Student: The target is a DUF2007 domain-containing protein from a Deltaproteobacteria bacterium: MFETLEGVYATGDLFAIEVAKGVLESNGVFARIKEAGASPYPVSVVTGLADRILLTYPESAKRARELLRLAEEDGVLSGGSLLEG

The starting antibody Fv, numbered sequentially along each chain, is: VH: DVQLQESGPSLVKPSQTLSLTCSVTGDSSGADSLSWIRKFPGNRLEYMGYVLESGSTNYNPSLKSRISITRDTSKNQYYLDLNSVTTEDTATYYCANLFGDYWGQGTLVTVSA VL: DIVLTQSPATLSVTPGNSVSLSCRASQSVSKLLHWYQQKSHESPRLLIKFASFLASGIPSRFSGSGSGTDFTLSINSVETEDFGMYFCQQANNNNFTFGGGTKLEIK

How does it sit?

Tutor: All structures and binding effects here are computed, not measured. Binder residues are marked heavy or light; the rest are the target's. The heavy chain covers helical Leu14, Phe15 and Glu18, with salt bridges to Lys21 and Arg52. The light chain covers Val19, Gly22, Val23 and Ser26, and reaches Asp74 to Val76.

Student: The first trial changes heavy Ser29 to Ile, heavy Glu53 to Tyr and light Leu32 to Lys. The serine grazes Lys21, the glutamate pairs with Arg52, and the leucine brushes Val19 and Val76. How would you categorise it?

Tutor: Predicted to reduce affinity. Heavy Tyr53 lies against Ile33 and Glu35, but the salt bridge goes, and heavy Tyr50 and Leu52 leave Phe15, which may explain the loss.

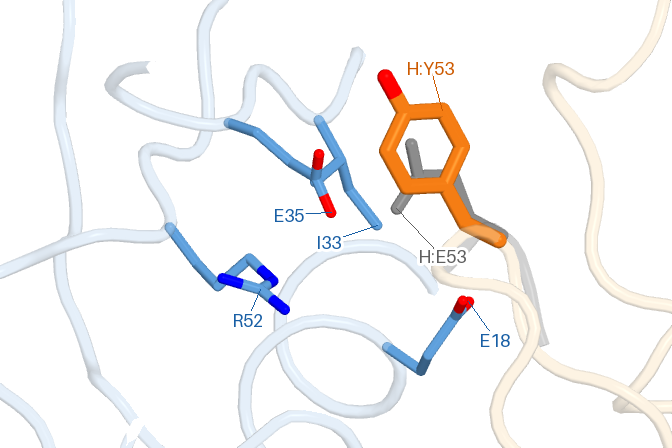
Heavy Glu53 to Tyr near Glu18, Ile33 and Arg52, with old side chains gray, new ones orange and target residues blue. Each close-up shows one of several predicted models, with close polar atoms joined by dashes; only those that persist from model to model count as bonds in the text.

Student: Next come heavy Leu52 to Ala, light Leu32 to Phe and light Leu54 to Ile. Heavy Leu52 touches Leu14, Phe15 and Glu18; the light leucines make only glancing contacts. Weaker or stronger?

Tutor: Much weaker, the prediction suggests, with no reliable pose. Alanine probably leaves a hollow against the helix.

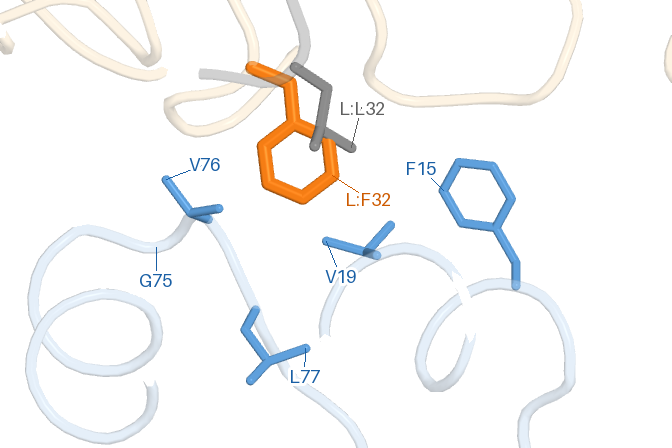
Light Leu32 to Phe near Val19 and Val76.

Student: What impact have heavy Glu53 to Thr, light Leu33 to Phe and light Phe53 to Thr? The glutamate sits near Glu18 as well as Arg52, the leucine makes no lasting contact, and the phenylalanine covers Val23 and Ser26.

Tutor: The modelled complex is stabilised, and all three carry forward as the running best. Heavy Thr53 keeps a backbone hydrogen bond to Glu18 and adds another hydrogen bond. Light Phe33 stays off the target, and light Thr53 skims Ser26. Relieving acid-acid repulsion plausibly outweighs the lost salt bridge, though no substitution is isolated.

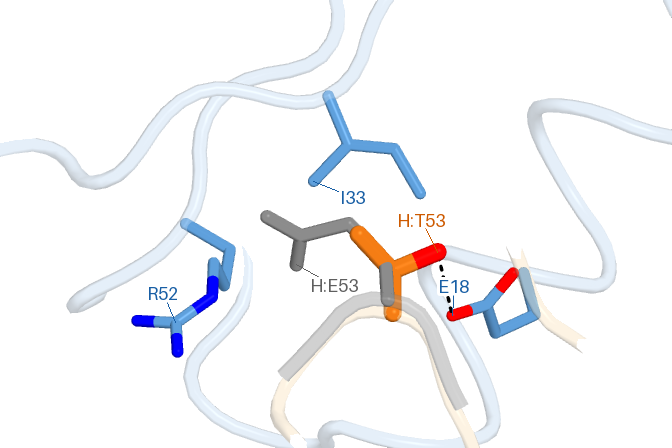
Heavy Glu53 to Thr near Glu18 and Arg52.

Student: Heavy Phe99 rests on Phe15, Glu18 and Val19, and light Thr53 skims Ser26. Is binding diminished when both become Tyr?

Tutor: Yes, greatly, in the prediction. Light Tyr53 meets Ser26, but heavy Tyr99 loses Phe15. Its hydroxyl may suit that greasy patch poorly.

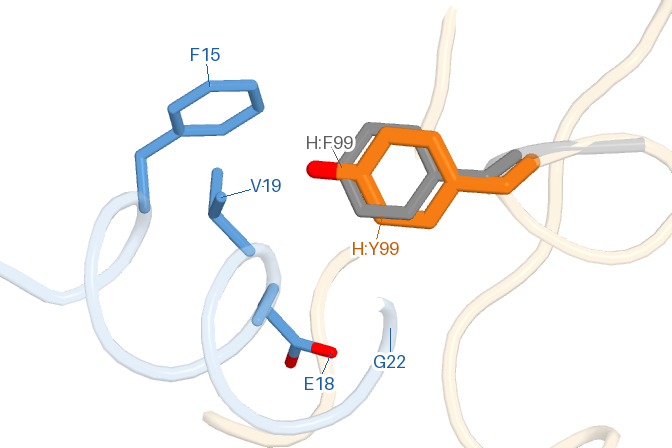
Heavy Phe99 to Tyr near Phe15, Glu18 and Val19.

Student: What is your verdict on heavy Phe99 to Leu with light Phe50 to Leu? The light ring spans Val19, Gly22, Val23 and Val76.

Tutor: Very unfavourable; predicted binding plunges and no pose is dependable. Leucine is hydrophobic, but probably cannot replace a flat ring over the space glycine leaves.

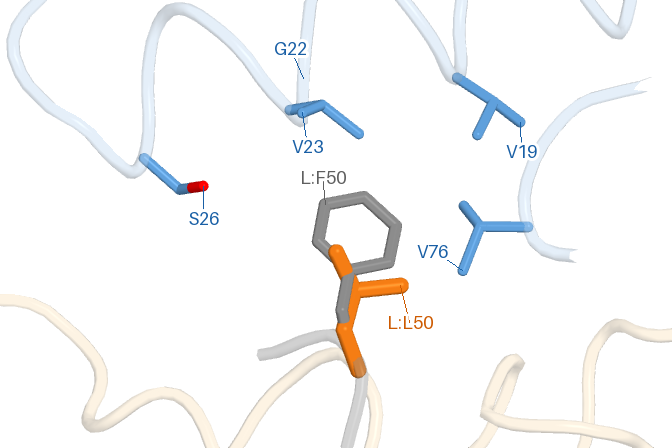
Light Phe50 to Leu near Gly22, Val23 and Val76.

Student: Categorise heavy Tyr50 to Lys with light Phe96 to Met. Both rings touch Phe15.

Tutor: Affinity-reducing, as computed. Both replacements still reach Phe15, but heavy Ser33 loses its hydrogen bond to Glu18, and light Phe50 leaves Val19. Flexible chains may support the neighbouring contacts less well.

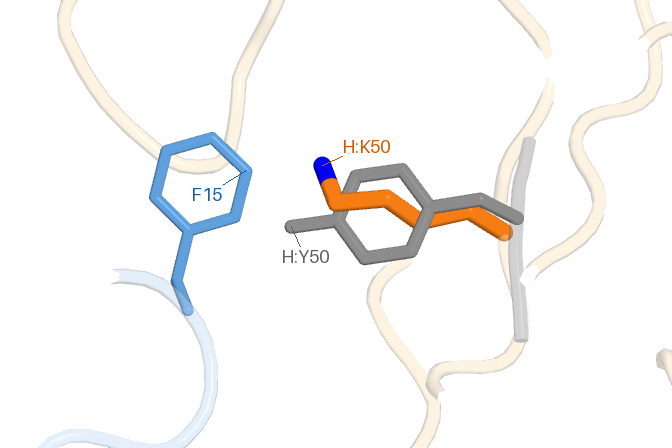
Heavy Tyr50 to Lys beside Phe15.

Student: Do heavy Leu98 to Phe, against Glu18, and light Phe50 to Asp, over Gly22, make a weaker or stronger partner?

Tutor: Far weaker, by prediction, and its placement is uncertain. Burying a carboxylate among valines is probably costly.

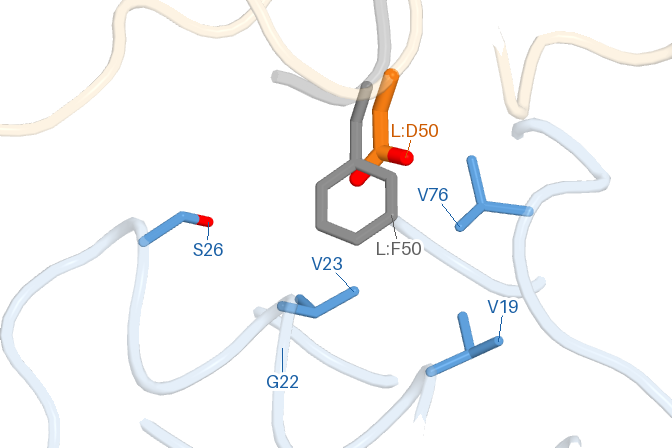
Light Phe50 to Asp near Val19, Val23 and Val76, overlaid on the running best's pose.

Student: Heavy Ser56 grazes Leu14, and light Leu32 now leans on Val76. How do heavy Ser56 to Asn and light Leu32 to Glu affect the complex?

Tutor: It is predicted to be badly destabilised, with no settled pose. An acid may be unwelcome beside hydrophobic Val76.

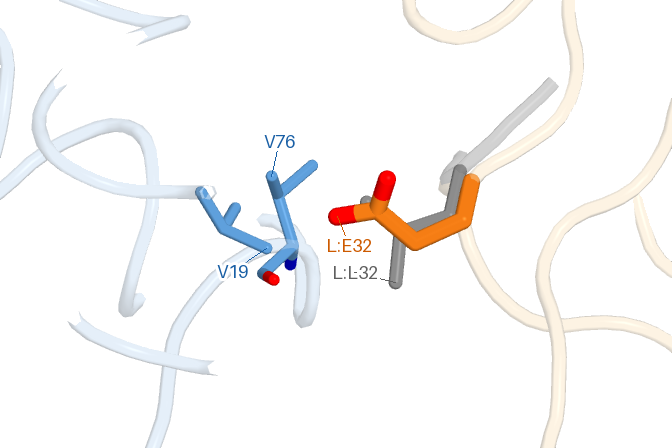
Light Leu32 to Glu near Val19 and Val76, overlaid on the running best's pose.

Student: Is binding diminished by heavy Leu98 to Lys, at Glu18, with light Phe96 to Trp, at Phe15?

Tutor: Yes, sharply, in the model, which finds no convincing arrangement. Lysine might pair with Glu18, but burying its charge, or fitting the larger ring, could cost more.

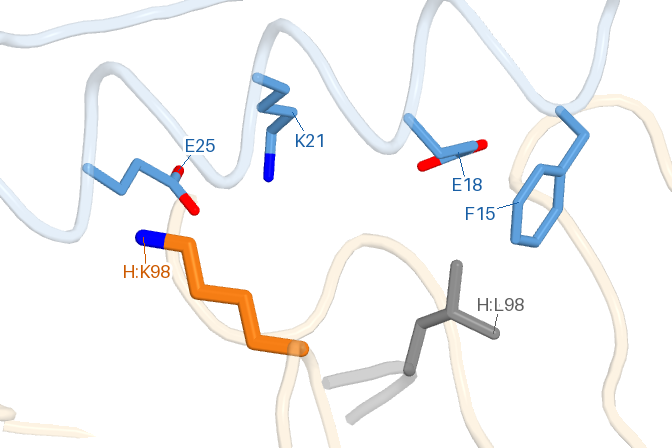
Heavy Leu98 to Lys near Glu18 and Lys21, overlaid on the running best's pose.

Student: And your verdict on heavy Leu98 to Phe, at Glu18, with light Lys49 to Asp, a framework position touching Gly22 and Ser26?

Tutor: Very unfavourable for predicted binding. The pose shifts: heavy Phe98 reaches Phe15 while heavy Leu52 and Phe99 lose it, and light Asp49 hardly meets Ser26. Crowding and charge reversal may both contribute.

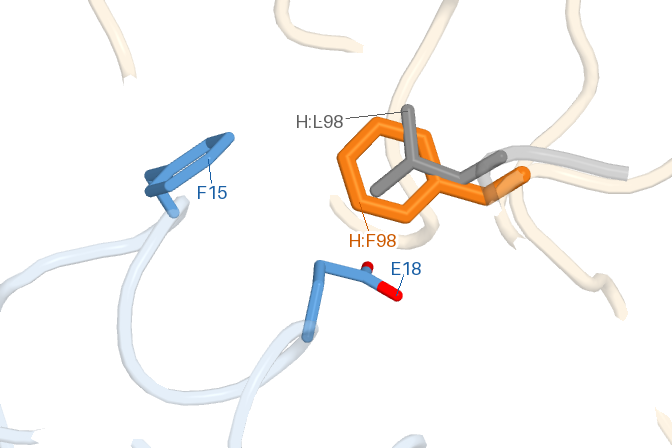
Heavy Leu98 to Phe near Phe15 and Glu18.

Student: Categorise heavy Tyr50 to Asn, heavy Leu52 to Val and light Phe50 to Leu. The heavy pair touch Phe15; the light ring covers Gly22.

Tutor: Strongly affinity-reducing, by prediction, without a trustworthy pose. All three shrink, probably leaving too little hydrophobic contact.

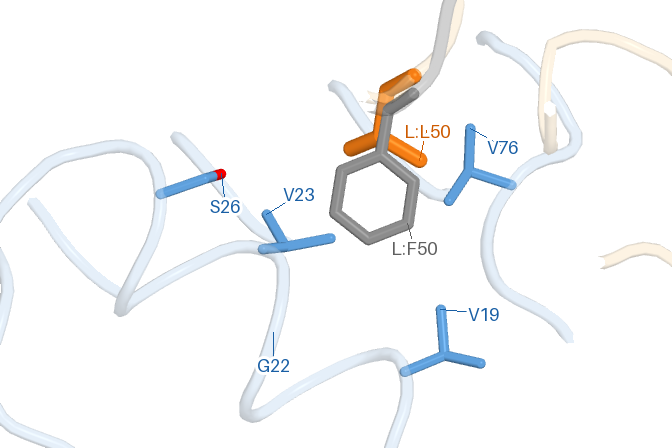
Light Phe50 to Leu near Gly22 and Val23, overlaid on the running best's pose.

Student: Take heavy Ser54 to Gly and heavy Ser56 to Asn, both by Leu14, with light Leu32 to Phe, on Val76. Weaker or stronger?

Tutor: Predicted weaker. Heavy Asn56 takes over at Leu14 and light Phe32 adds Val19, but heavy Leu52 leaves Phe15 and light Ser30 loses its hydrogen bond to Gly75. Those losses may outweigh the added packing.

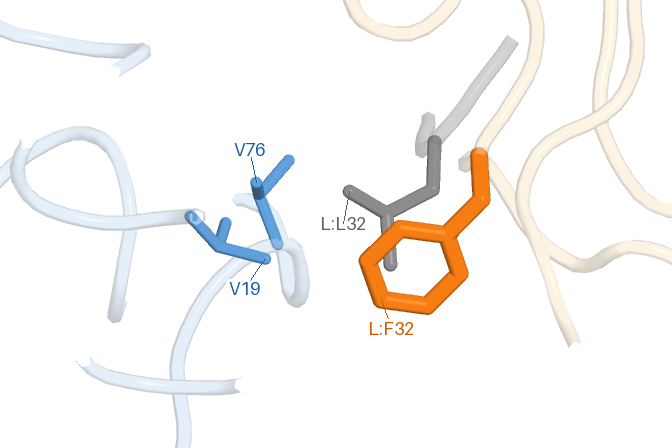
Light Leu32 to Phe beside Val19 and Val76.

Student: What impact have heavy Asp32 to Trp, heavy Tyr50 to Val and light Ala91 to Gly? The aspartate pairs with Lys21, the tyrosine touches Phe15, and the alanine grazes it.

Tutor: The modelled complex is about as stable, so the running best stays. Heavy Trp32 and Val50 make no lasting contact, while heavy Leu98 gains Phe15 and heavy Phe99 trades it for Gly22. The salt bridge and tyrosine seem dispensable here, perhaps through this repacking.

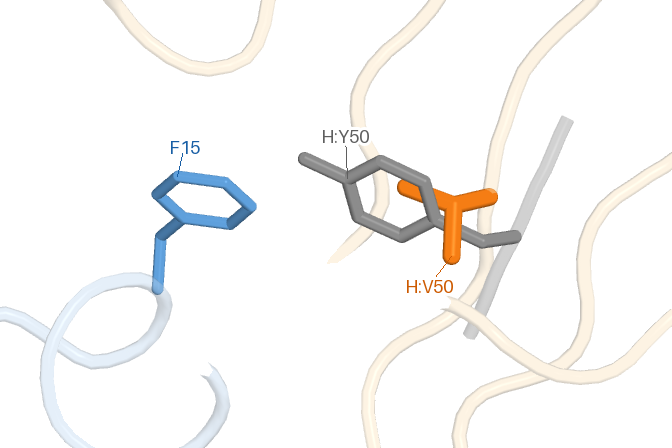
Heavy Tyr50 to Val beside Phe15.

Student: Is binding diminished by heavy Phe99 to Trp, light Lys31 to Asn and light Phe50 to Val? Both rings lie on the helix, and the lysine pairs with Asp74.

Tutor: Yes, predicted binding collapses, leaving no credible pose. Altering both rings while removing a salt bridge leaves the cause unresolved.

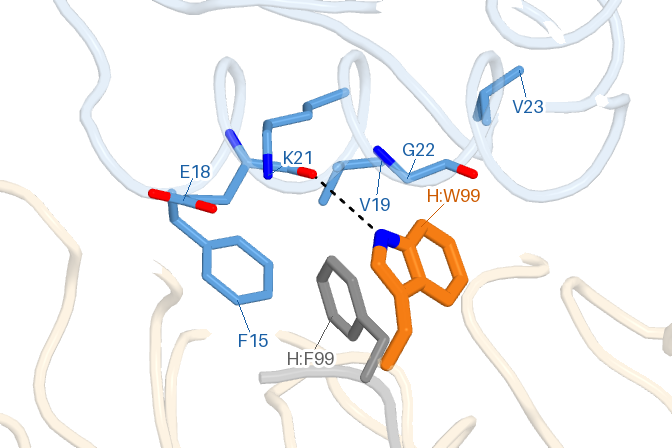
Heavy Phe99 to Trp near Phe15, Val19 and Gly22.

Student: Your verdict on heavy Leu98 to Phe, at Glu18, with light Ser30 to Asn, which bonds to Gly75's backbone?

Tutor: Unfavourable; computed binding goes down. Light Asn30 keeps that bond, but heavy Phe98 again reaches Phe15 as heavy Leu52 and Phe99 lose it, suggesting that the ring displaces its neighbours.

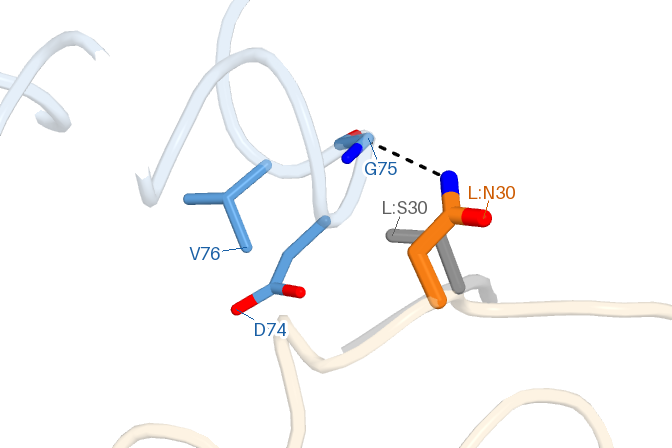
Light Ser30 to Asn near Asp74 and Gly75.

Student: Categorise heavy Tyr50 to Ile, heavy Leu98 to Ile and light Phe96 to Leu. The rings touch Phe15, the leucine Glu18.

Tutor: Predicted to reduce affinity. Heavy Ile98 gains Phe15, but heavy Ile50 and Phe99 lose it and light Leu96 only skims it. Heavy Ser33 also releases Glu18. Thinner packing around Phe15 is a plausible cause.

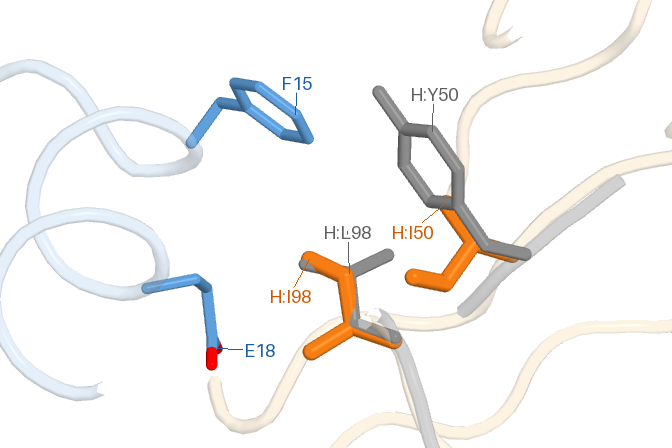
Heavy Leu98 to Ile and heavy Tyr50 to Ile near Phe15 and Glu18.

Student: Light Lys31 pairs with Asp74, light Phe50 covers Gly22, and light Phe96 touches Phe15. With Phe, Gln and Lys there respectively, weaker or stronger?

Tutor: Much weaker in the prediction, with no clear pose. Polar groups replace rings on hydrophobic surfaces and the salt bridge goes; any of these could hurt.

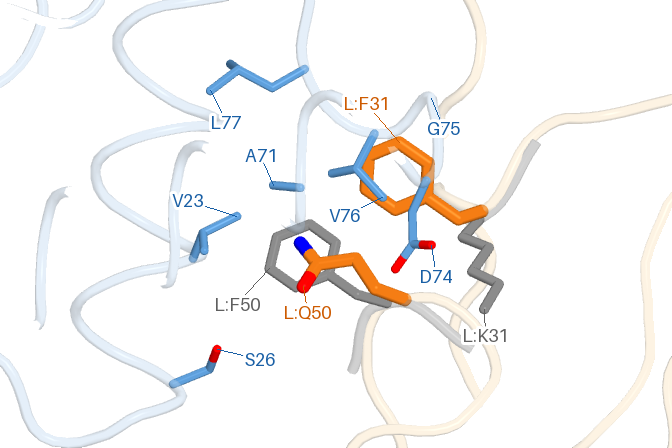
Light Lys31 to Phe and light Phe50 to Gln near Val23, Asp74 and Val76, overlaid on the running best's pose.

Student: What impact have light Leu32 to Arg, on Val76, and light Ala91 to Phe, grazing Phe15?

Tutor: The modelled complex is stabilised, giving a new running best. Light Arg32 lies along Val76 and hydrogen-bonds to its backbone, which the earlier lysine did not. Light Phe91 settles against Phe15, while light Phe50 trades Val19 for Ser26. Either substitution, or both, could supply the gain.

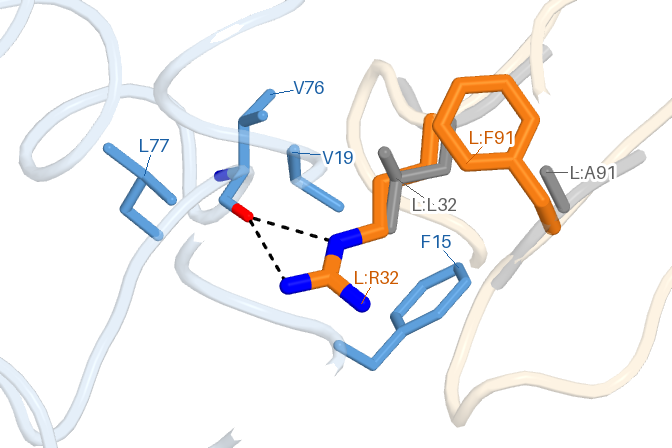
Light Leu32 to Arg and light Ala91 to Phe near Phe15 and Val76.

Student: Which design is best overall?

Tutor: That one, with a confidently modelled interface and better predicted binding than the start. It carries heavy Glu53 to Thr, plus light Leu32 to Arg, Leu33 to Phe, Phe53 to Thr and Ala91 to Phe: VH: DVQLQESGPSLVKPSQTLSLTCSVTGDSSGADSLSWIRKFPGNRLEYMGYVLTSGSTNYNPSLKSRISITRDTSKNQYYLDLNSVTTEDTATYYCANLFGDYWGQGTLVTVSA VL: DIVLTQSPATLSVTPGNSVSLSCRASQSVSKRFHWYQQKSHESPRLLIKFASTLASGIPSRFSGSGSGTDFTLSINSVETEDFGMYFCQQFNNNNFTFGGGTKLEIK

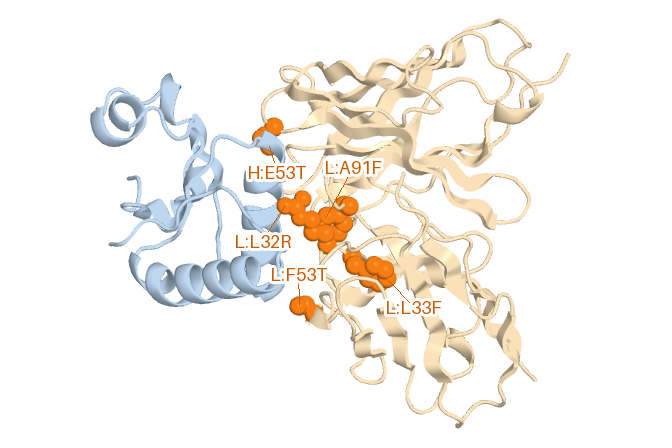
The final complex, target pale blue and binder pale orange, with changed side chains as orange spheres.

Student: So what does this target want?

Tutor: The predictions favour hydrophobic cover around Phe15, from heavy Leu52 and Phe99 and light Phe91 and Phe96, and a flat ring at light 50 over Gly22 and Val23. Glu18 suits small neutral hydrogen-bond partners, heavy Ser33 and Thr53, beside leucine at heavy 98. Asp74 to Val76 suits light Ser30, Lys31 and Arg32, offering backbone hydrogen bonds and a salt bridge.

They disfavour replacing heavy Phe99 or light Phe50, shrinking heavy Leu52, enlarging heavy Leu98, and placing acids at light 32, 49 or 50. Since substitutions always come in groups, each preference remains an inference.